User: The target is an SCP2 domain-containing protein from Cytophagales.

Target sequence: MTAKEFLETVPPKVNPEENKDLNTALHFDLEDEQYTITVKEGVAELSEGLVGESEVTLKASPDNFVKIASGEMNPMTAMMFGKLKVSNPGAMMKYAKLLGFM

Starting binder: SLLEVYERFLDIAQNIMNKLDEEQQLDYWDFLQEEFDEYYRDVKEEAQGDEEKAIEVLERFVKRFFRRYEVLKRKMEARKLQ

Predicted starting complex, target first:
């Protein structure tokens, strides 16, 4: 599964009824690939590129991103070896559950 | 071996995460990234691919990590008492 294929599965998993107050944007800076997930009143959409402003930016290689997101690689391990960087670690937990990473 | 030290450390660090409440986990994630950034820089500068030097850097990091974690733990506990 590619990073793009994984991210395409994320918007349908976000339940607008459970997340009506959620308005945010997340950037995925995956080396040669960039994506944005925008959530507006709980409705999530995927865009290519780093669109608009983000609350959280995740940096990783595409392959490492997929391993982390699938549970194959522990995010703590990935952080220790410089394979994962997040612009706002405090916000990461909030959105990791939303995106199905953790 | 280097792998054995990593595995033991990461197991302990994960066990700490599993015992924290949700608010404490946010603080711990911030702490982890700061400590790992320092470790990553130190190992690149000091070990430069030498396994024996990498073990020394890692062992120094582990001792410092838990000493600093004890300080964080006390701050988190004090915050709960307010």
């Amino acid at each position: 599964m590619t990073a793009k294929e994984f991210l395409e599965t994320v918007p349908p998993k976000v339940n607008p009824e459970e997340n009506k107050d959620l308005n945010t944007a997340l950037h995925f800076d995956l080396e040669d690939e960039q994506y944005t997930i925008t959530v507006k009143e709980g409705v999530a959409e995927l865009s290519e590129g780093l669109v608009g402003e983000s609350e959280v930016t995740l940096k990783a290689s595409p392959d490492n991103f997929v391993k982390i997101a699938s549970g194959e690689m522990n995010p703590m391990t990935a952080m220790m070896f410089g394979k994962l960087k997040v612009s706002n670690p405090g916000a990461m937990m909030k959105y990791a559950k939303l995106l199905g990473f953790m | 071996s280097l792998l054995e030290v990593y595995e033991r450390f990461l197991d302990i660090a994960q066990n700490i995460m599993n015992k924290l409440d949700e608010e404490q986990q946010l603080d711990y994630w911030d702490f982890l990234q700061e400590e790992f950034d320092e470790y990553y820089r130190d190992v690149k500068e000091e070990a430069q691919g030498d396994e024996e030097k990498a073990i020394e850097v890692l062992e120094r990091f582990v001792k410092r990590f838990f000493r600093r974690y004890e300080v964080l733990k006390r701050k988190m506990e004090a915050r709960k008492l307010q």

Reply: All structures and binding effects here, however plausible, are computed rather than measured.

User: What does serine in place of the binder's Glu22 do?

Reply: The candidate ranks about the same as the starting design, which remains the parent. Neither side chain makes steady contact with the target from this site on binder helix 2.

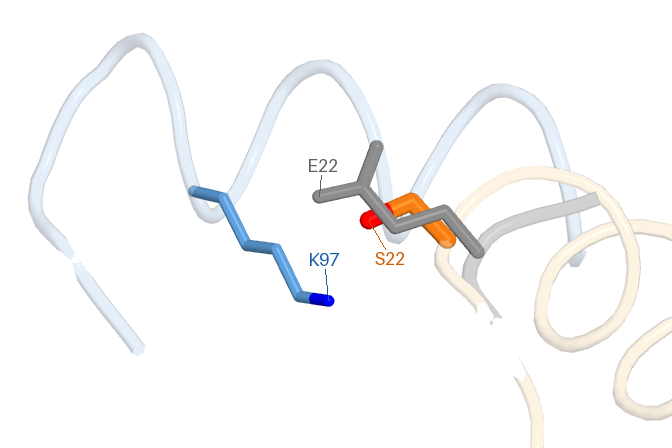
Serine (orange) in place of Glu22 (gray), with target Lys97 (blue). Here and below, any dashes link polar atoms that lie close in one sampled model; the discussion ignores those that don't recur across predictions.

User: And glutamine in place of Tyr6, on helix 1?

Reply: The modelled interface improves, and this candidate becomes the parent. Tyrosine lies against the target's Met80 and Phe81, while glutamine keeps only Phe81. Binder Phe61 also loses its packing against Met80, so the contacts don't explain the gain.

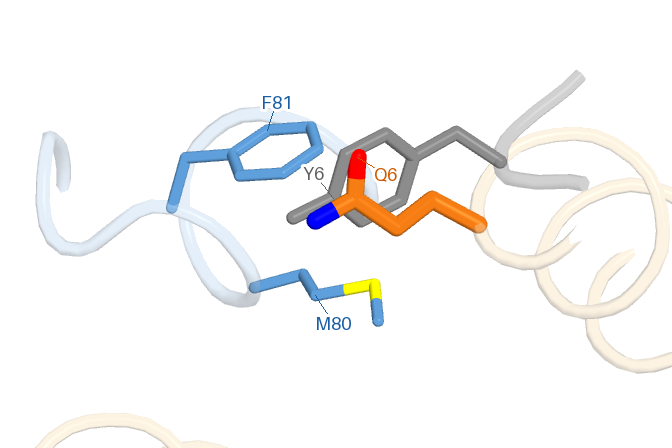
Glutamine in place of Tyr6, with target Met80 and Phe81.

User: What about asparagine in place of Leu32, on helix 2?

Reply: It ranks far worse. Leucine rests against target Met76, whereas the candidate cannot be placed reliably on the target. A polar amide is probably a poor partner for that greasy methionine.

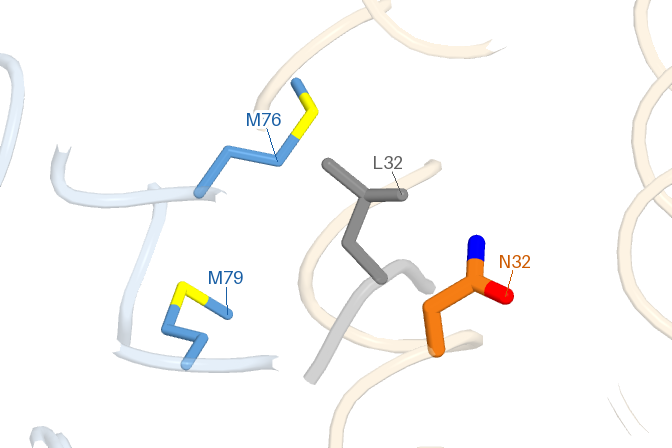
Asparagine in place of Leu32, overlaid on the parent's pose, with target Met76 and Met79.

User: Proline in place of Phe9?

Reply: This mutation is predicted to destabilize the complex. The ring's contact with target Met80 disappears, although binder Gln14 picks up target Met76. Lacking a backbone amide hydrogen, proline may also disturb helix 1.

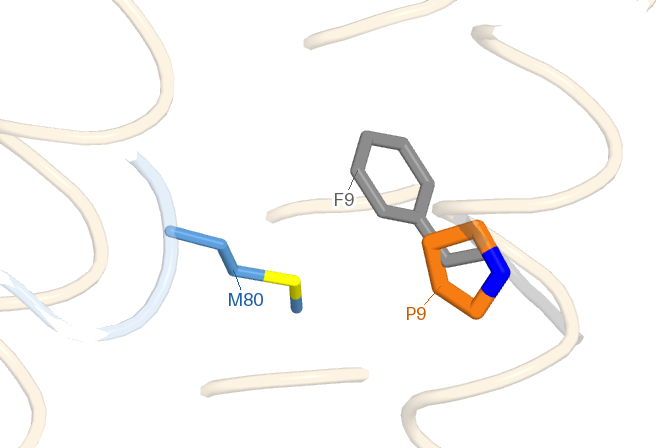
Proline in place of Phe9, with target Met80.

User: How does isoleucine in place of Leu26 fare?

Reply: The ranking holds level, so leucine stays. Both isomers reach from helix 2 to target Gly90, which seems to accept either hydrophobic shape.

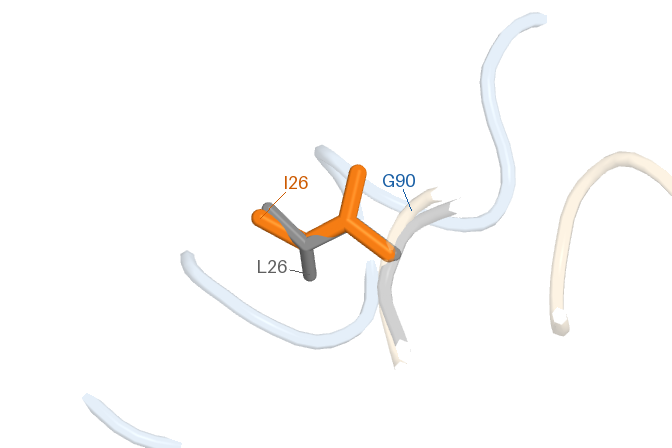
Isoleucine in place of Leu26, with target Gly90.

User: Aspartate in place of Phe36?

Reply: The modelled interface deteriorates sharply. From helix 2, phenylalanine spans the target's Met76, Met79 and Met80; with aspartate, no dependable binding arrangement emerges. The likely cost is trading a broad nonpolar surface for a short, charged group that prefers water.

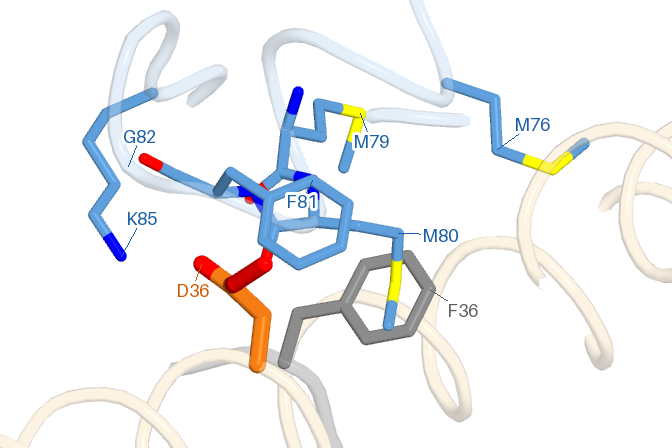
Aspartate in place of Phe36, with target residues including Met76, Met79 and Met80.

User: What happens with tyrosine in place of Ala13, on helix 1?

Reply: The candidate ranks far worse. Alanine only grazes target Met76. Tyrosine reaches target Met80, while binder Phe9 loses its contact there. The bulky, rigid ring may crowd this part of the interface.

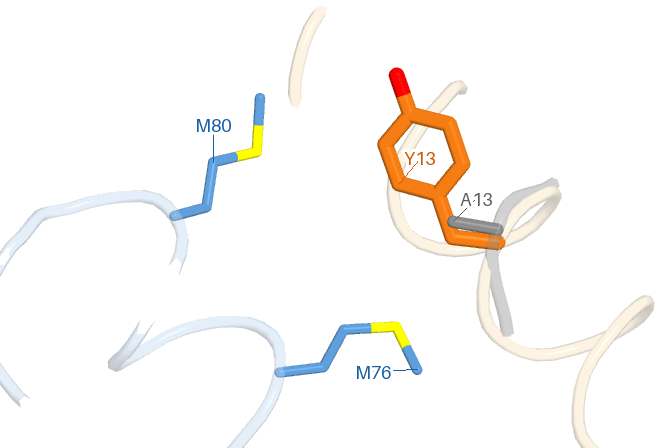
Tyrosine in place of Ala13, with target Met76 and Met80.

User: And arginine in place of Tyr40, on helix 2?

Reply: It is predicted to stabilize the complex, and joins Gln6 in the parent. Arginine keeps tyrosine's contacts with target Phe81 and Gly82, adds packing against Met80, and hydrogen-bonds to the backbone of Met79 and Met80. Its long chain ends in donors suited to carbonyl oxygens, which plausibly outweighs the packing lost between binder Gln33 and target Val86, and between binder Asp37 and target Lys85.

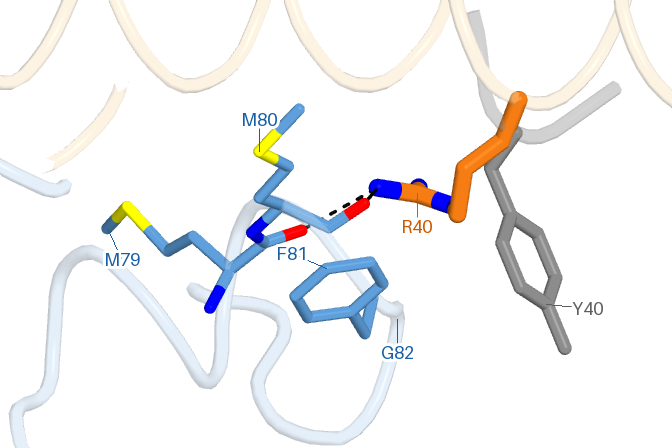
Arginine in place of Tyr40, with target Met79, Met80, Phe81 and Gly82.

User: Methionine in place of Ala13?

Reply: It ranks alongside the parent and isn't kept. Methionine brushes target Met80 as well as Met76, and binder Gln6 takes over from Phe9 against Met80. Since Phe9 loses that contact here too, its loss alone is unlikely to explain the tyrosine result.

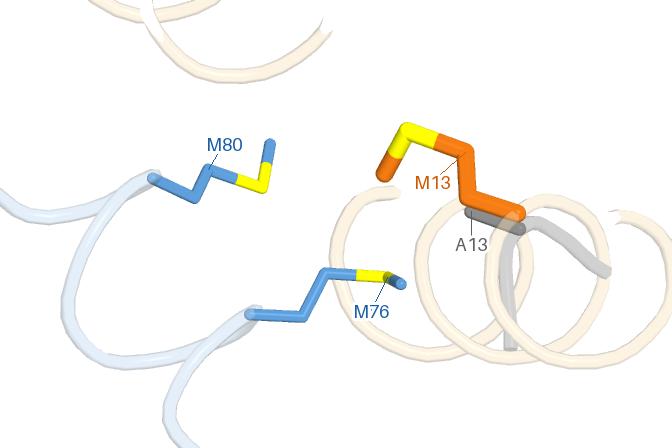
Methionine in place of Ala13, with target Met76 and Met80.

User: What about glutamine in place of Ala13?

Reply: The ranking hardly moves, and alanine stays. Glutamine settles against target Met76, while binder Gln6 and Leu26 gain target Met80 and Lys94, respectively. Flexible side chains seem to fit here, but the added contacts bring no predicted benefit.

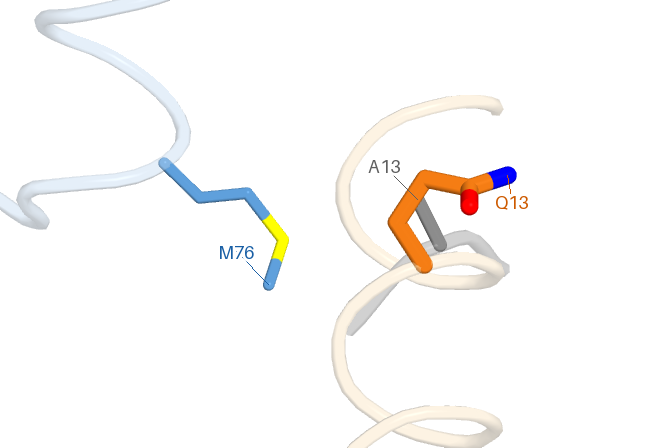
Glutamine in place of Ala13, with target Met76.

User: Threonine in place of Leu10, on helix 1?

Reply: The modelled interface deteriorates. Leucine fits against the target's Met76, Thr77 and Met80, which threonine only skims. The shorter, more polar side chain probably leaves this patch poorly covered.

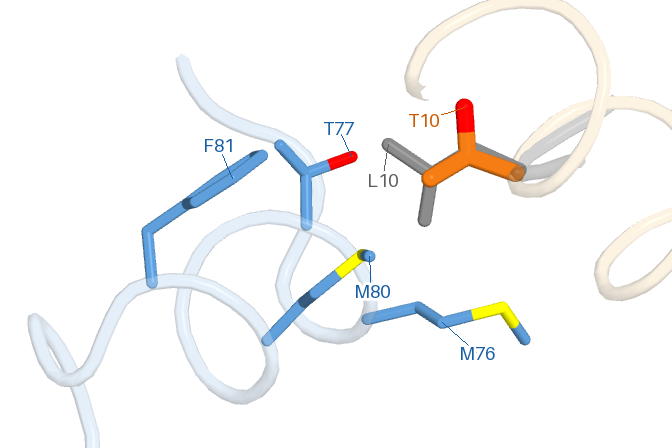
Threonine in place of Leu10, with target Met76, Thr77, Met80 and Phe81.

User: How about aspartate in place of Gln25?

Reply: This mutation is predicted to destabilize the complex greatly. Neither residue holds a contact with the target, and binder Ala13 even gains one with target Met76, so the contacts offer no explanation. Aspartate's low helix propensity may weaken helix 2.

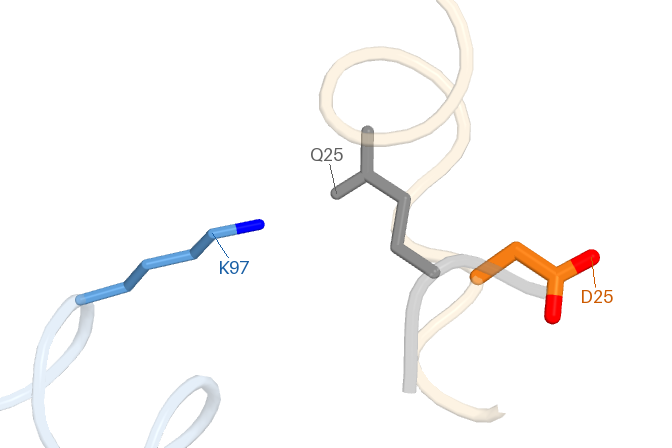
Aspartate in place of Gln25, with target Lys97.

User: Glutamine in place of Glu22?

Reply: The candidate ranks about the same and is set aside. In this parent, glutamate lightly touches target Lys97, while glutamine has no lasting contact. As with serine, removing the charge seems to matter little.

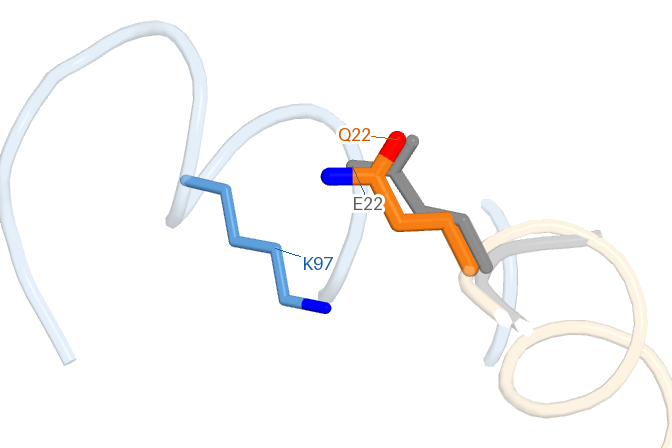
Glutamine in place of Glu22, with target Lys97.

User: What does tyrosine in place of Phe61, on helix 3, do?

Reply: Predicted stability is essentially unchanged, so phenylalanine stays. Its marginal contact with target Met80 goes, and binder Gln6 gains one there. Binder Gln14 also trades its hydrogen bond to target Asn74 for packing against Met76.

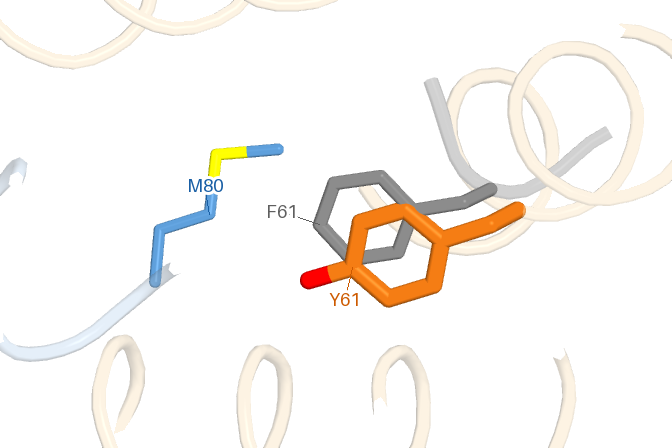
Tyrosine in place of Phe61, with target Met80.

User: Glutamate in place of Gln14, on helix 1?

Reply: The modelled interface is no better or worse, and the parent stands. Glutamine's hydrogen bond to target Asn74 gives way to glutamate lying against target Met76, perhaps an even exchange.

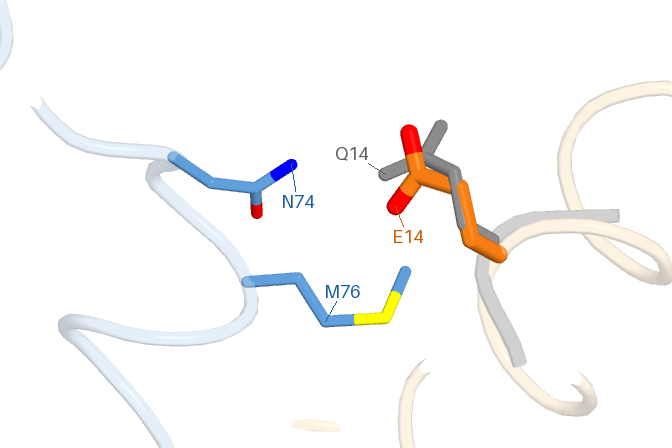
Glutamate in place of Gln14, with target Asn74 and Met76.

User: And arginine in place of Gln25?

Reply: It ranks level with the parent and isn't carried forward. Neither side chain engages the target steadily. Both suit helices, which fits the idea that aspartate's cost here arises within the binder.

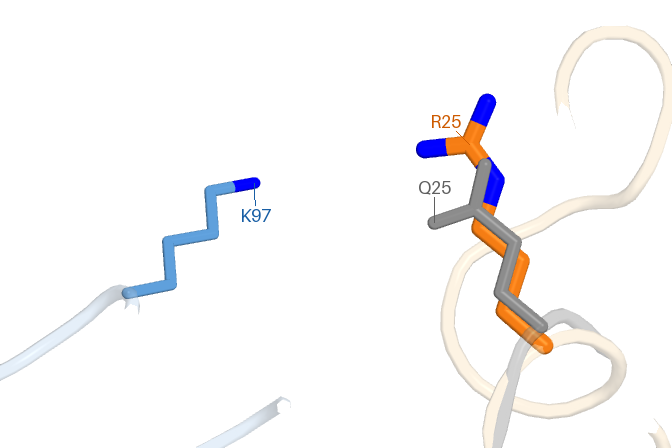
Arginine in place of Gln25, with target Lys97.

User: Histidine in place of Gln6?

Reply: No real change in stability is predicted, so glutamine remains. Histidine keeps target Phe81 and adds Met80. Tyrosine has the same partners yet ranks below glutamine in an earlier parent, so contacts alone don't account for this position's preferences.

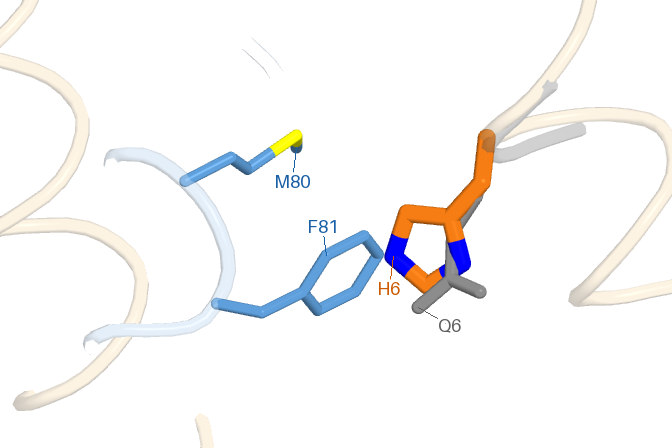
Histidine in place of Gln6, with target Met80 and Phe81.

User: What about histidine in place of Gln14?

Reply: The ranking is much the same, and the parent is kept. Histidine only grazes target Asn74 and Met76, losing glutamine's hydrogen bond to Asn74. That bond appears dispensable.

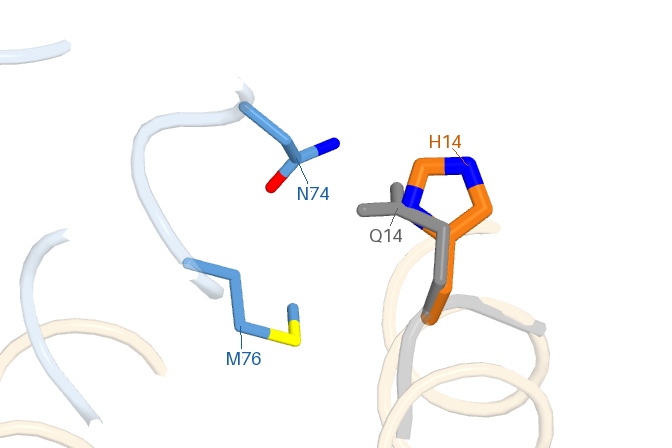
Histidine in place of Gln14, with target Asn74 and Met76.

User: Glycine in place of Gln33, on helix 2?

Reply: The modelled interface improves, making this candidate the parent. Glutamine lies against the target's Met79, Lys85 and Pro89 and hydrogen-bonds to the Val86 backbone; glycine merely brushes Met79 and Pro89. Binder Leu26 gains target Lys94, while Arg40 loses its bond to the target's Met80 backbone. These changes don't readily explain the gain, though removing the side chain might let the helix settle more comfortably.

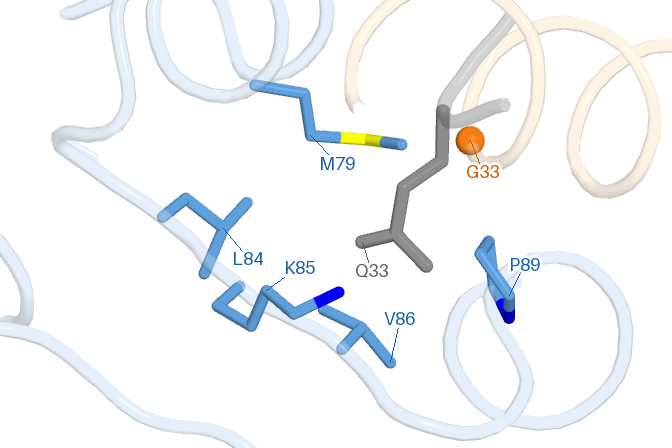
Glycine in place of Gln33, with target Met79, Leu84, Lys85, Val86 and Pro89.

User: Which candidate ranks best overall?

Reply: The one combining Gln6, Gly33 and Arg40, which ranks far better than the starting design and has a confidently predicted interface.

Its sequence: SLLEVQERFLDIAQNIMNKLDEEQQLDYWDFLGEEFDEYRRDVKEEAQGDEEKAIEVLERFVKRFFRRYEVLKRKMEARKLQ

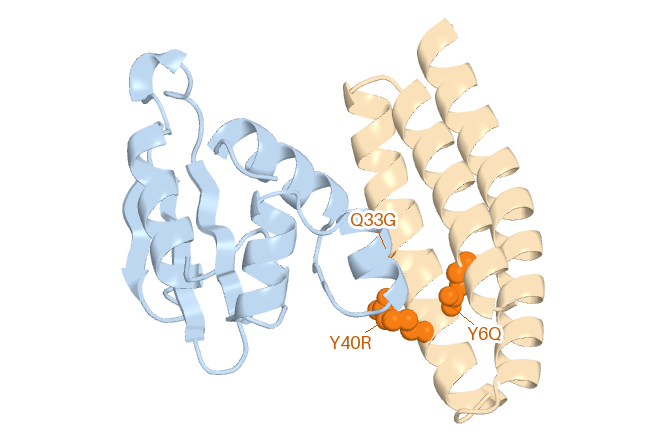
The final complex, with the target pale blue, the binder pale orange and the side chains that differ from the start as orange spheres.

User: What does this target want from a binder?

Reply: The predictions favor hydrophobic cover for the target's Met76, Met79 and Met80. On the binder, that means leucine-sized nonpolar side chains at 10 and 32 and an aromatic ring at 36, and probably at 9, though proline confounds lost packing with helix disruption. Binder Met17, Trp29 and Tyr39 also meet this patch, and Asp30 bonds to the target's Gly90 backbone, but no mutation tests them.

Around that core, they favor arginine at binder position 40 to reach the target's backbone, glutamine or histidine at 6, and glycine over glutamine at 33. Positions 14, 22, 26 and 61 tolerate the mutations tried, although Glu22 forms a salt bridge with target Lys97 in the final model and is untested in that setting.

The predictions argue against short polar or charged side chains at 10, 32 and 36, proline at 9, tyrosine at 13, where small or flexible residues fit, and aspartate at 25, even though that position makes no steady contact with the target.